The target is a DUF1284 domain-containing protein.

Target sequence: MINMMENREGRGFEPLRIRAHHLLCMQGFQGLGYNEEFTKNMAWITDKILNEPFFLLEIITEADSICQHCPHLVQDKCDQEHPSGKIKSMDIQVLKNLKIKPGTLISSQEALSRTRNIPPAMVKKICGNCLWREDCLYYQEKSTP

Starting minibinder: QNMSKAELFREIHEDLREGRRLARNHPEALRLLDRLQGVVDVREADPDIPIDSVRAMLMMIKPILEKIRVYARQQ

Folding the sequences together gives this model.
Amino acid sequence: MINMMENREGRGFEPLRIRAHHLLCMQGFQGLGYNEEFTKNMAWITDKILNEPFFLLEIITEADSICQHCPHLVQDKCDQEHPSGKIKSMDIQVLKNLKIKPGTLISSQEALSRTRNIPPAMVKKICGNCLWREDCLYYQEKSTP
Amino acid sequence: QNMSKAELFREIHEDLREGRRLARNHPEALRLLDRLQGVVDVREADPDIPIDSVRAMLMMIKPILEKIRVYARQQ
């Protein structure tokens, strides 16, 4: 969706913005999510990023392209943040483990490669309370010894 | 081609320089190239960067440069 809306000449140079913890979610995604609108968008973005190794990403800690079709996006913010700030905390922990700063430009291949180095204990800390963890291929792979 | 890390970074800088020359009248492309230059400079300062990471940067930049070339040919 977002990339298809950038067909104007000057807007074709904008990176795809992905919040950091979604780098993990897209690897574990099996079509399950909040509703059909969310899952269709997630599937499209996931397919693009997993199959285009040199795709330009900007890694952020705010609502992203996946969030745009999420029922929990209210006034450009995730309503699951409150009161703890837990969603942004997930992003920050991922960024620490990837050793990159918010706003970093990085290829899809490099971003995904770095997620392979996140220790299993840290994945459990980041994703252990996720509603989808039992069906998430990334969490399940990292949780097996 | 068995390029060294130094040779790969040299090609990255050449491509970014060429991109800026071709995109001199395209503000959004120039902003992207400035951001890419910053990323490249930080990674070049890391002596332990894996060579495959440098290759991935070059391969990411090549399509961007080609998009800029298409724009420039229409000028």

Every structure and outcome here is a computed prediction, and none has been checked by experiment.

Q: What happens when the starting binder, our first reference, takes V39→I in helix 2 and I64→D in helix 3?

A: It is predicted to bind far worse, with no reliable pose. V39 only grazes target L105, while I64 packs against target F13. A charged aspartate beside that aromatic ring is a plausible cause, though the mutations are not tested separately.

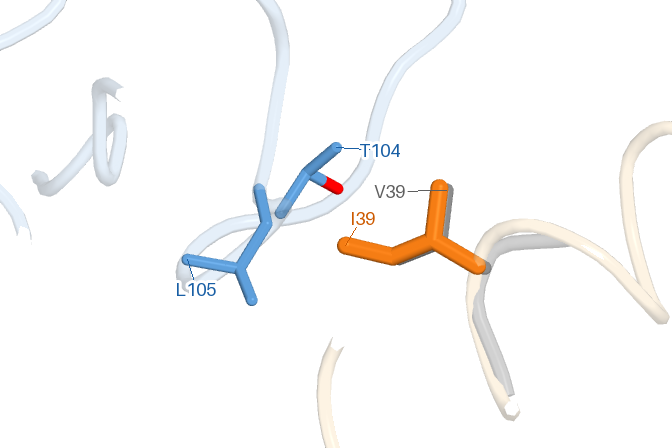
V39→I near target T104 and L105, overlaid on the reference pose, with the old side chain gray, the new one orange and target residues blue. Here and below, any dashes link polar atoms that lie close in one sampled model; some don't hold up in repeat predictions, and the text doesn't count them.

Q: What about L36→F in helix 2 with Y71→R in helix 3?

A: This is a much poorer predicted binder, and its placement is uncertain. L36 rests against target L105, whereas Y71 has no lasting contact with the target. A rigid phenyl ring may not fit where leucine does.

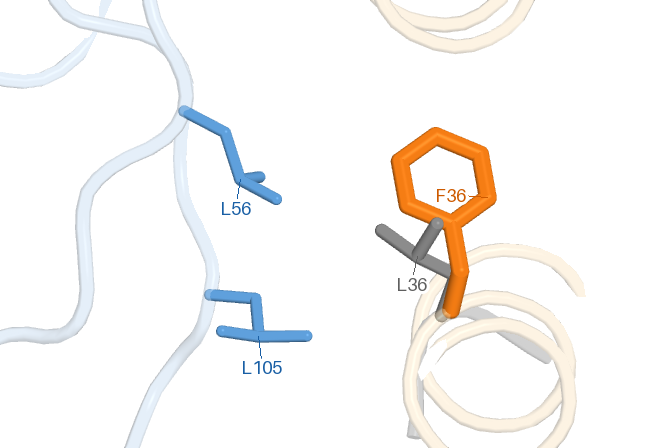
L36→F beside target L56 and L105.

Q: Suppose we add a histidine to each of these helices, R43→H and K67→H?

A: Predicted binding is far worse, and no convincing complex forms. Replacing R43 could ease repulsion from target R114, but K67 hydrogen-bonds to the backbone of target G12 and lies against F13. Histidine may be too short to do both.

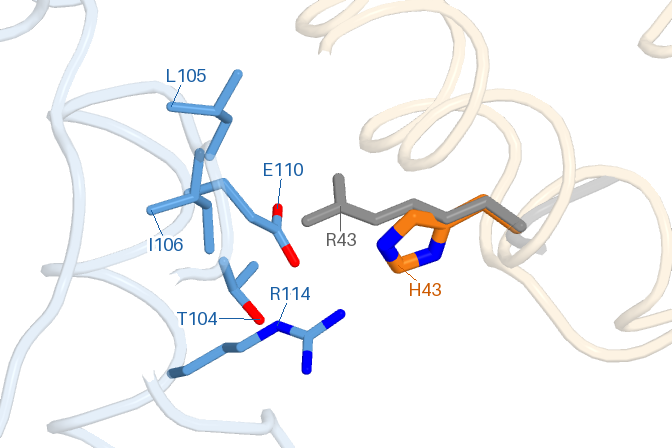
R43→H on the reference pose, near target L105, E110 and R114.

Q: How does the binder respond to R35→K in helix 2 and I68→T in helix 3?

A: It is predicted to bind much worse and has no dependable pose. R35 makes a salt bridge to target E58, hydrogen-bonds to the G103 backbone and packs against L105; I68 touches target F13. Lysine keeps the charge but lacks arginine's broad hydrogen-bonding head, and threonine offers less nonpolar surface. Either could matter.

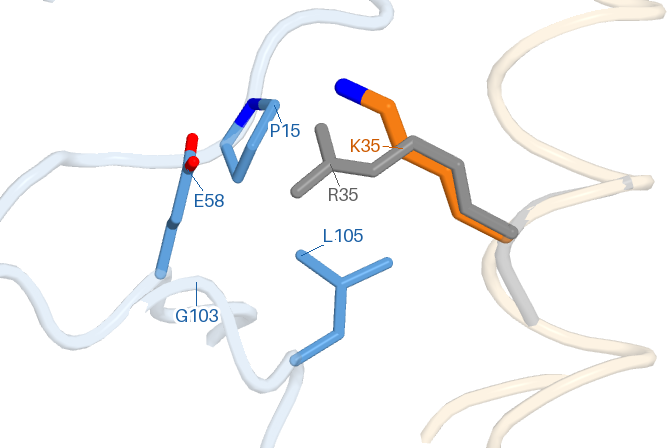
R35→K on the reference pose, with target E58, G103 and L105.

Q: What do E28→Q and V40→A, both in helix 2, do?

A: They give a better predicted binder, which becomes the reference. E28 sits near the like charge of target E14; neutral Q28 hydrogen-bonds to E14 instead and packs against target F13. Binder S53 also gains packing against target E110. Position 40 makes no steady contact in either form, so trading repulsion for a hydrogen bond is the likelier explanation.

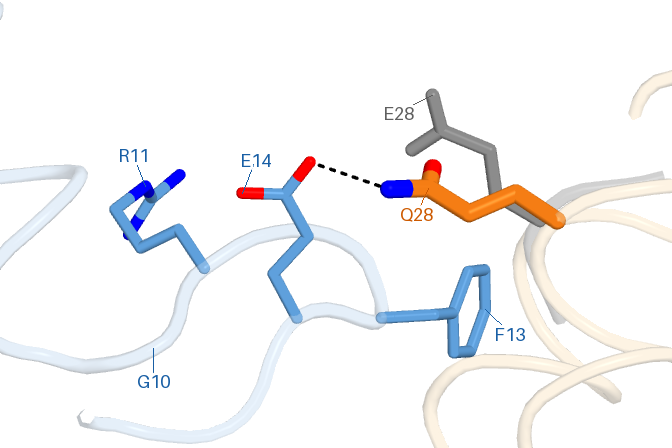
E28→Q with target R11, F13 and E14.

Q: And H26→N, in the loop before helix 2, with A56→S in helix 3?

A: The design is predicted to bind better, and both mutations join the reference. Binder A56 only brushes target F54, S107 and Q109, but serine's hydroxyl hydrogen-bonds to the latter two. That may outweigh two losses at target F13: N26 merely grazes the ring that H26 packs against, and binder I64 no longer packs there.

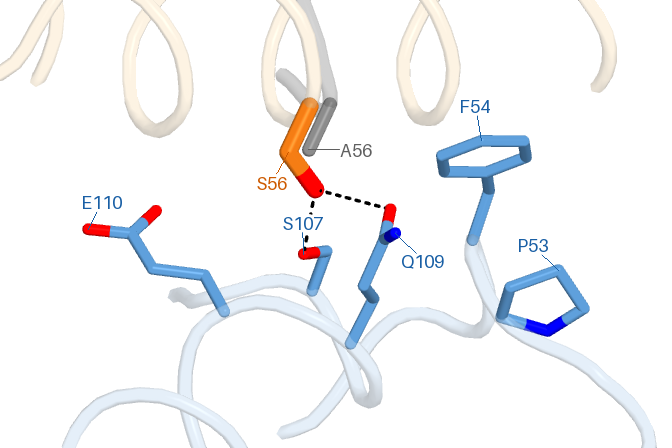
A56→S among target F54, S107 and Q109.

Q: Where do A29→R in helix 2 and K67→Y in helix 3 lead?

A: To a far poorer predicted binder. A29 packs against target F13, while R29 finds no steady partner. Y67 still meets F13 but lacks lysine's bond to the target G12 backbone. Binder Q28 and I68 also lose their F13 packing, suggesting that the larger side chains disrupt the cluster around this ring.

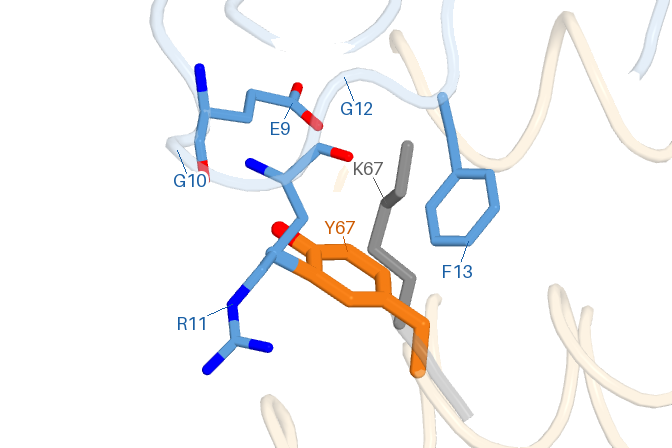
K67→Y beside target G12 and F13.

Q: What if the step is L36→Y in helix 2 and I68→L in helix 3?

A: The variant is predicted to bind far worse and cannot be placed reliably. In the reference, L36 meets target L105 and I68 meets target F13. As with phenylalanine, a ring at position 36 may be too bulky, although altered branching at 68 could contribute.

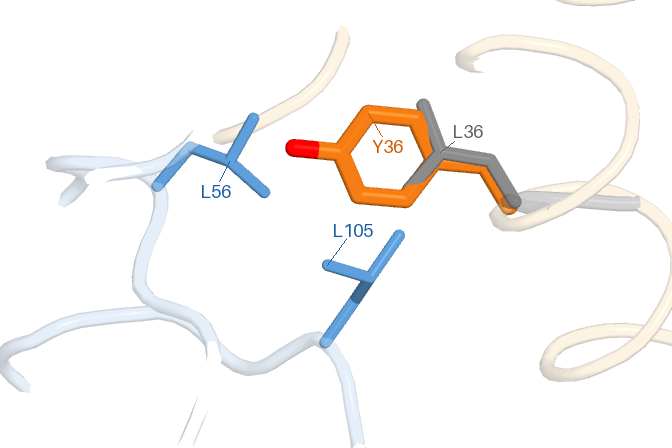
L36→Y on the reference pose, next to target L56 and L105.

Q: How do M60→L and I68→K, both in helix 3, fare?

A: Predicted binding is much worse. M60 spreads across target F54, L56, I106 and S107, whereas leucine keeps only L56 and S107. K68 still touches target F13, but neighboring K67 loses its hold on target G12 and F13, perhaps because the adjacent lysines repel.

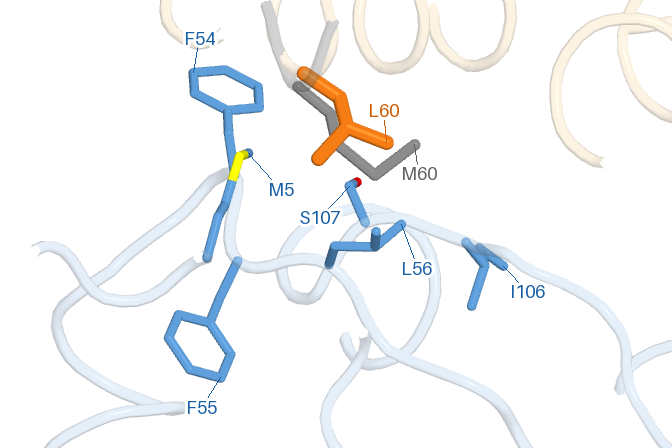
M60→L with target F54, L56, I106 and S107.

Q: What follows from L32→D in helix 2 and I49→K in the loop after it?

A: A much poorer predicted binder, in a different pose. L32 packs against target F13 and L56; D32 instead lies against target M1 and I2, hydrogen-bonding to the I2 backbone. I49 skims target R114, while K49 pairs with target E58 near the like charge of target R17. Putting a charge in a hydrophobic contact probably disfavors the original arrangement.

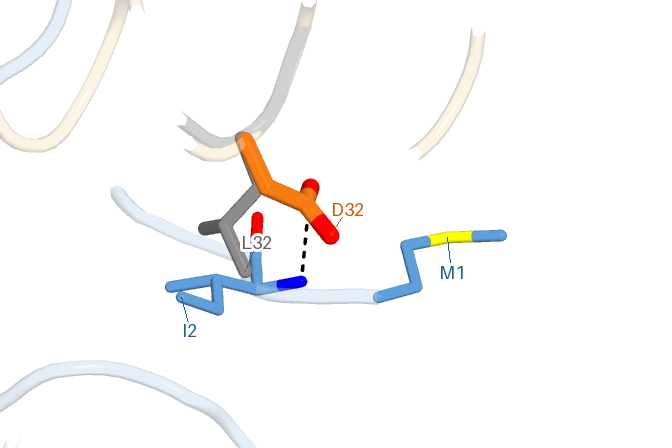
L32→D near target M1 and I2, with the old binder laid onto the new pose.

Q: Suppose M60→L comes with K67→Q, further along helix 3?

A: This pair is predicted to bind worse. L60 retains target F54, L56 and S107 but misses I106. Q67 keeps target F13 without the G12 backbone bond, and binder S53 loses its packing against target E110. Both leucine variants lack the I106 contact, which may need methionine's reach.

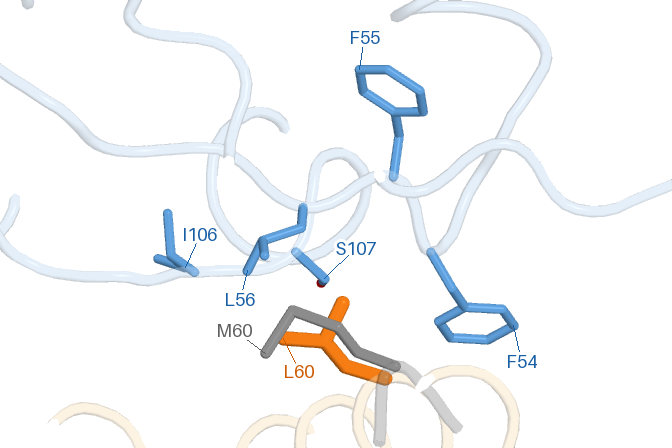
M60→L amid target F54, L56, I106 and S107.

Q: What about two neighbors in helix 2, R35→L and L36→F?

A: They make a far poorer predicted binder with no trustworthy pose. Both original residues pack against target L105. Leucine cannot reproduce arginine's polar bonds to target E58 and G103, and the ring at binder position 36 may again crowd the site.

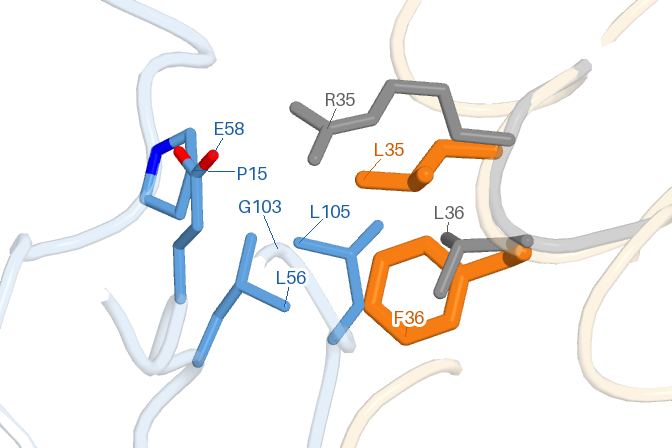
R35→L and L36→F on the reference pose, with target E58, G103 and L105.

Q: How does R43→N in helix 2 combine with M60→I in helix 3?

A: The result is predicted to bind far worse. In the current reference, R43 forms a salt bridge with target E110 despite nearby target R114; N43 has no steady contact. I60 gives up target F54 and I106, keeping L56 and S107, and binder S53 stops packing against E110. Both replacements seem too short.

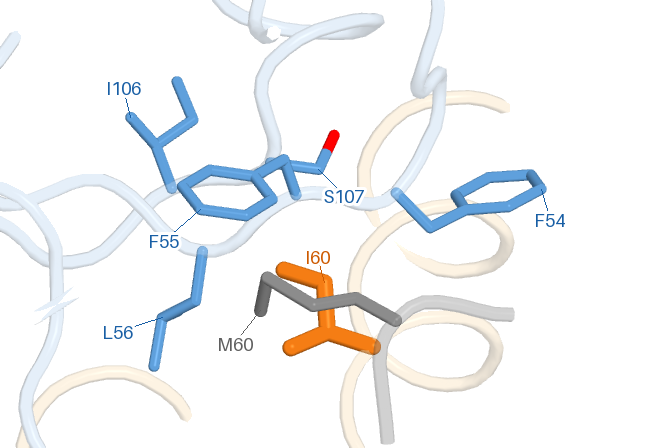
M60→I facing target F54, L56, I106 and S107.

Q: What if helix 2 takes Q28→L and L32→S?

A: Predicted binding is far worse, and the pose is uncertain. Q28 hydrogen-bonds to target E14 and the F13 backbone while packing against the F13 ring; L32 lies against target F13 and L56. A leucine side chain cannot make those bonds, and serine offers little nonpolar surface, so either mutation could be responsible.

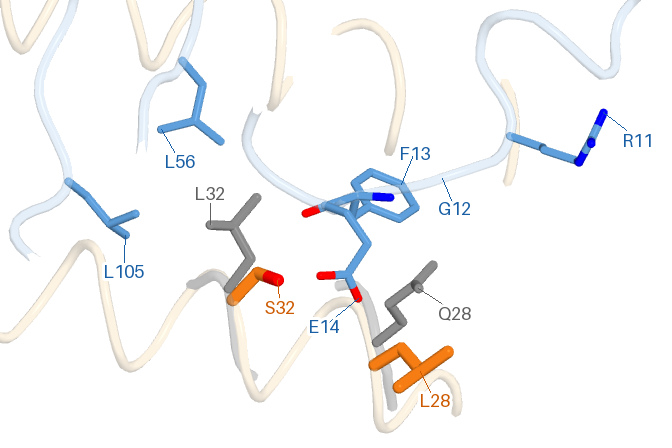
Q28→L and L32→S on the reference pose, with target F13, E14 and L56.

Q: What comes of A29→Q in helix 2 and I49→E in the following loop?

A: A poorer predicted binder. Q29 keeps alanine's contact with target F13, and E49 turns a glancing touch on target R114 into a salt bridge. Meanwhile, binder R43 trades its bridge to target E110 for a hydrogen bond to the L105 backbone. That trade may be costly, but the contacts do not clearly explain the result.

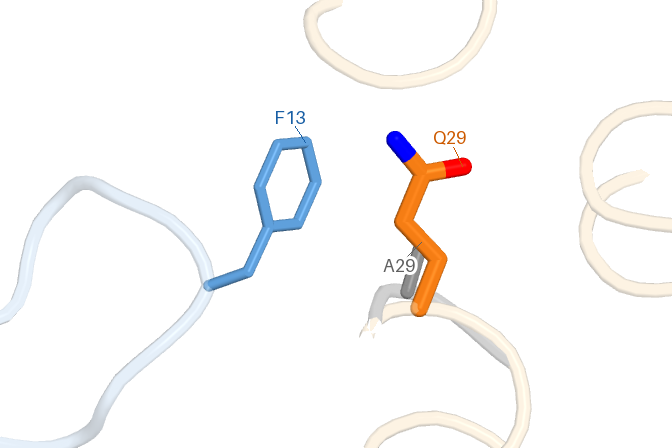
A29→Q beside target F13.

Q: How about N26→D in the loop before helix 2, with R43→H in that helix?

A: The variant is predicted to bind worse. Position 26 stays peripheral, with asparagine brushing target F13 and aspartate brushing R11 as well. H43 only grazes target R114 and lacks arginine's salt bridge to E110, a likely cost. Binder S53 also loses its E110 packing, though binder I64 picks up target M4.

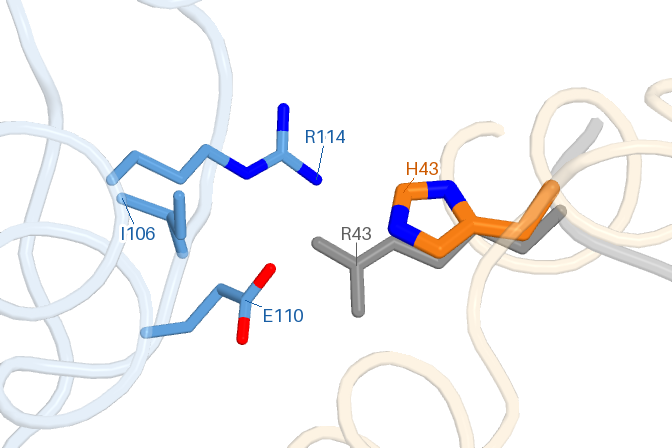
R43→H near target I106, E110 and R114.

Q: What does a valine in each of helices 2 and 3 do, R43→V and K67→V?

A: It makes a much poorer predicted binder. V43 has no lasting contact, so the bridge to target E110 disappears, along with binder S53's packing there. V67 meets target I2 and F13 but cannot hydrogen-bond to G12. Nonpolar contact apparently does not make up for these polar links.

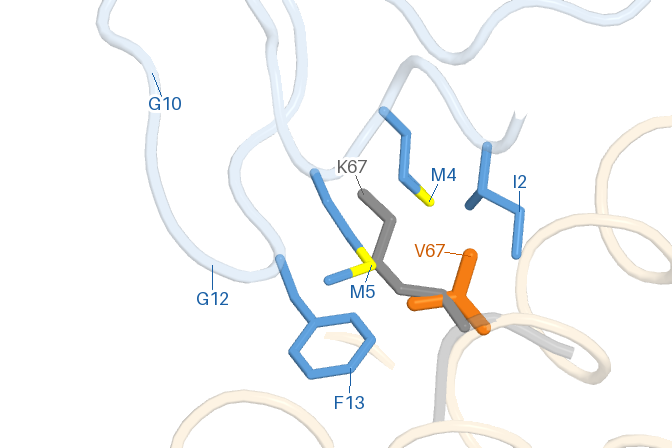
K67→V with target I2, G12 and F13.

Q: And at the same positions, R43→A and K67→M?

A: This design is predicted to bind far worse. A43 cannot reach target E110, and binder S53 again stops packing against it. M67 rests against target G12, but has neither lysine's hydrogen bond nor its F13 contact. Similar length seems no substitute for the amino group, though position 43 may share the cost.

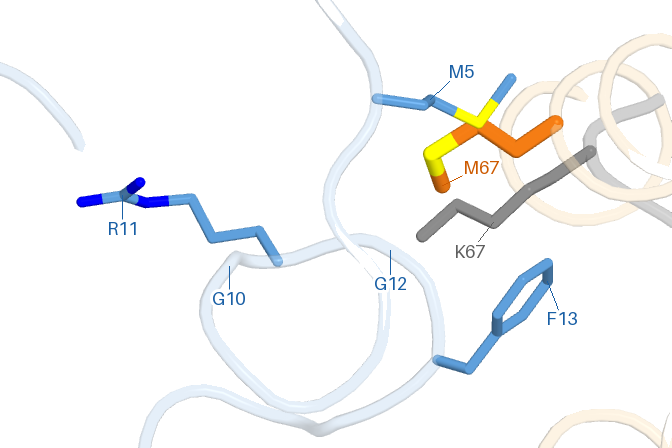
K67→M beside target G12 and F13.

Q: What happens with L32→Y and R43→V, both in helix 2?

A: We get a far poorer predicted binder, without a reliable pose. Tyrosine may be too large for leucine's place against target F13 and L56, and valine cannot form arginine's salt bridge to target E110. This step does not separate the two effects.

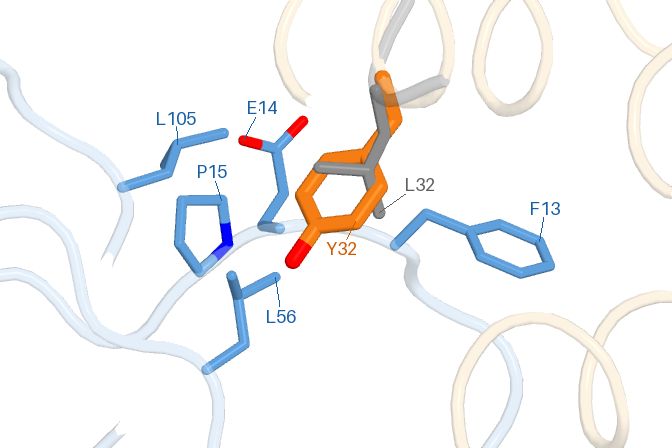
L32→Y on the reference pose, near target F13, L56 and L105.

The best design overall is the reference carrying H26→N, E28→Q, V40→A and A56→S. It is predicted to bind far better than the starting binder, with a confidently modelled interface.

Final minibinder: QNMSKAELFREIHEDLREGRRLARNNPQALRLLDRLQGVADVREADPDIPIDSVRSMLMMIKPILEKIRVYARQQ

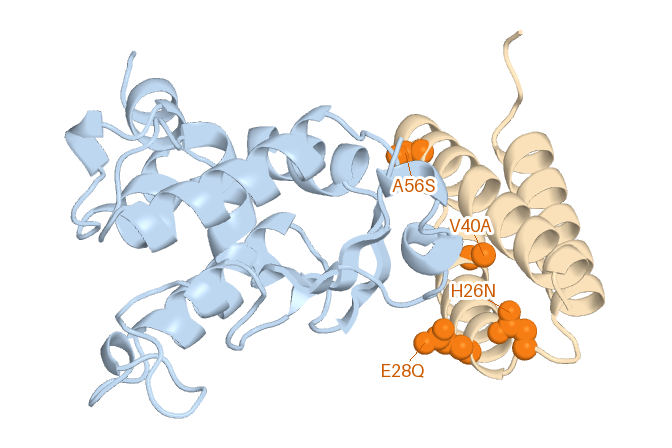
The final complex, with the target pale blue, the binder pale orange and the side chains that differ from the start as orange spheres.

What does this target want from a binder? Because the mutations come in pairs, each position's preference is an inference. The predictions favor surrounding target F13 with binder Q28, A29, L32, K67 and I68. Nearby, they favor snug nonpolar side chains: L36 against target L105, M59 against target F54, I64 against target L56, and a long, flexible M60 reaching target I106.

Around this core, they favor specific polar partners: a neutral amide at binder position 28 for target E14, arginine at 35 for target E58 and G103, arginine at 43 and serine at 53 for target E110, serine at 56 for target S107 and Q109, and lysine at 67 for the target G12 backbone. They disfavor binders with an acidic residue at 28, 32 or 64, a large side chain at 29, an aromatic ring at 32 or 36, a branched residue at 60, or a replacement for R35, R43 or K67.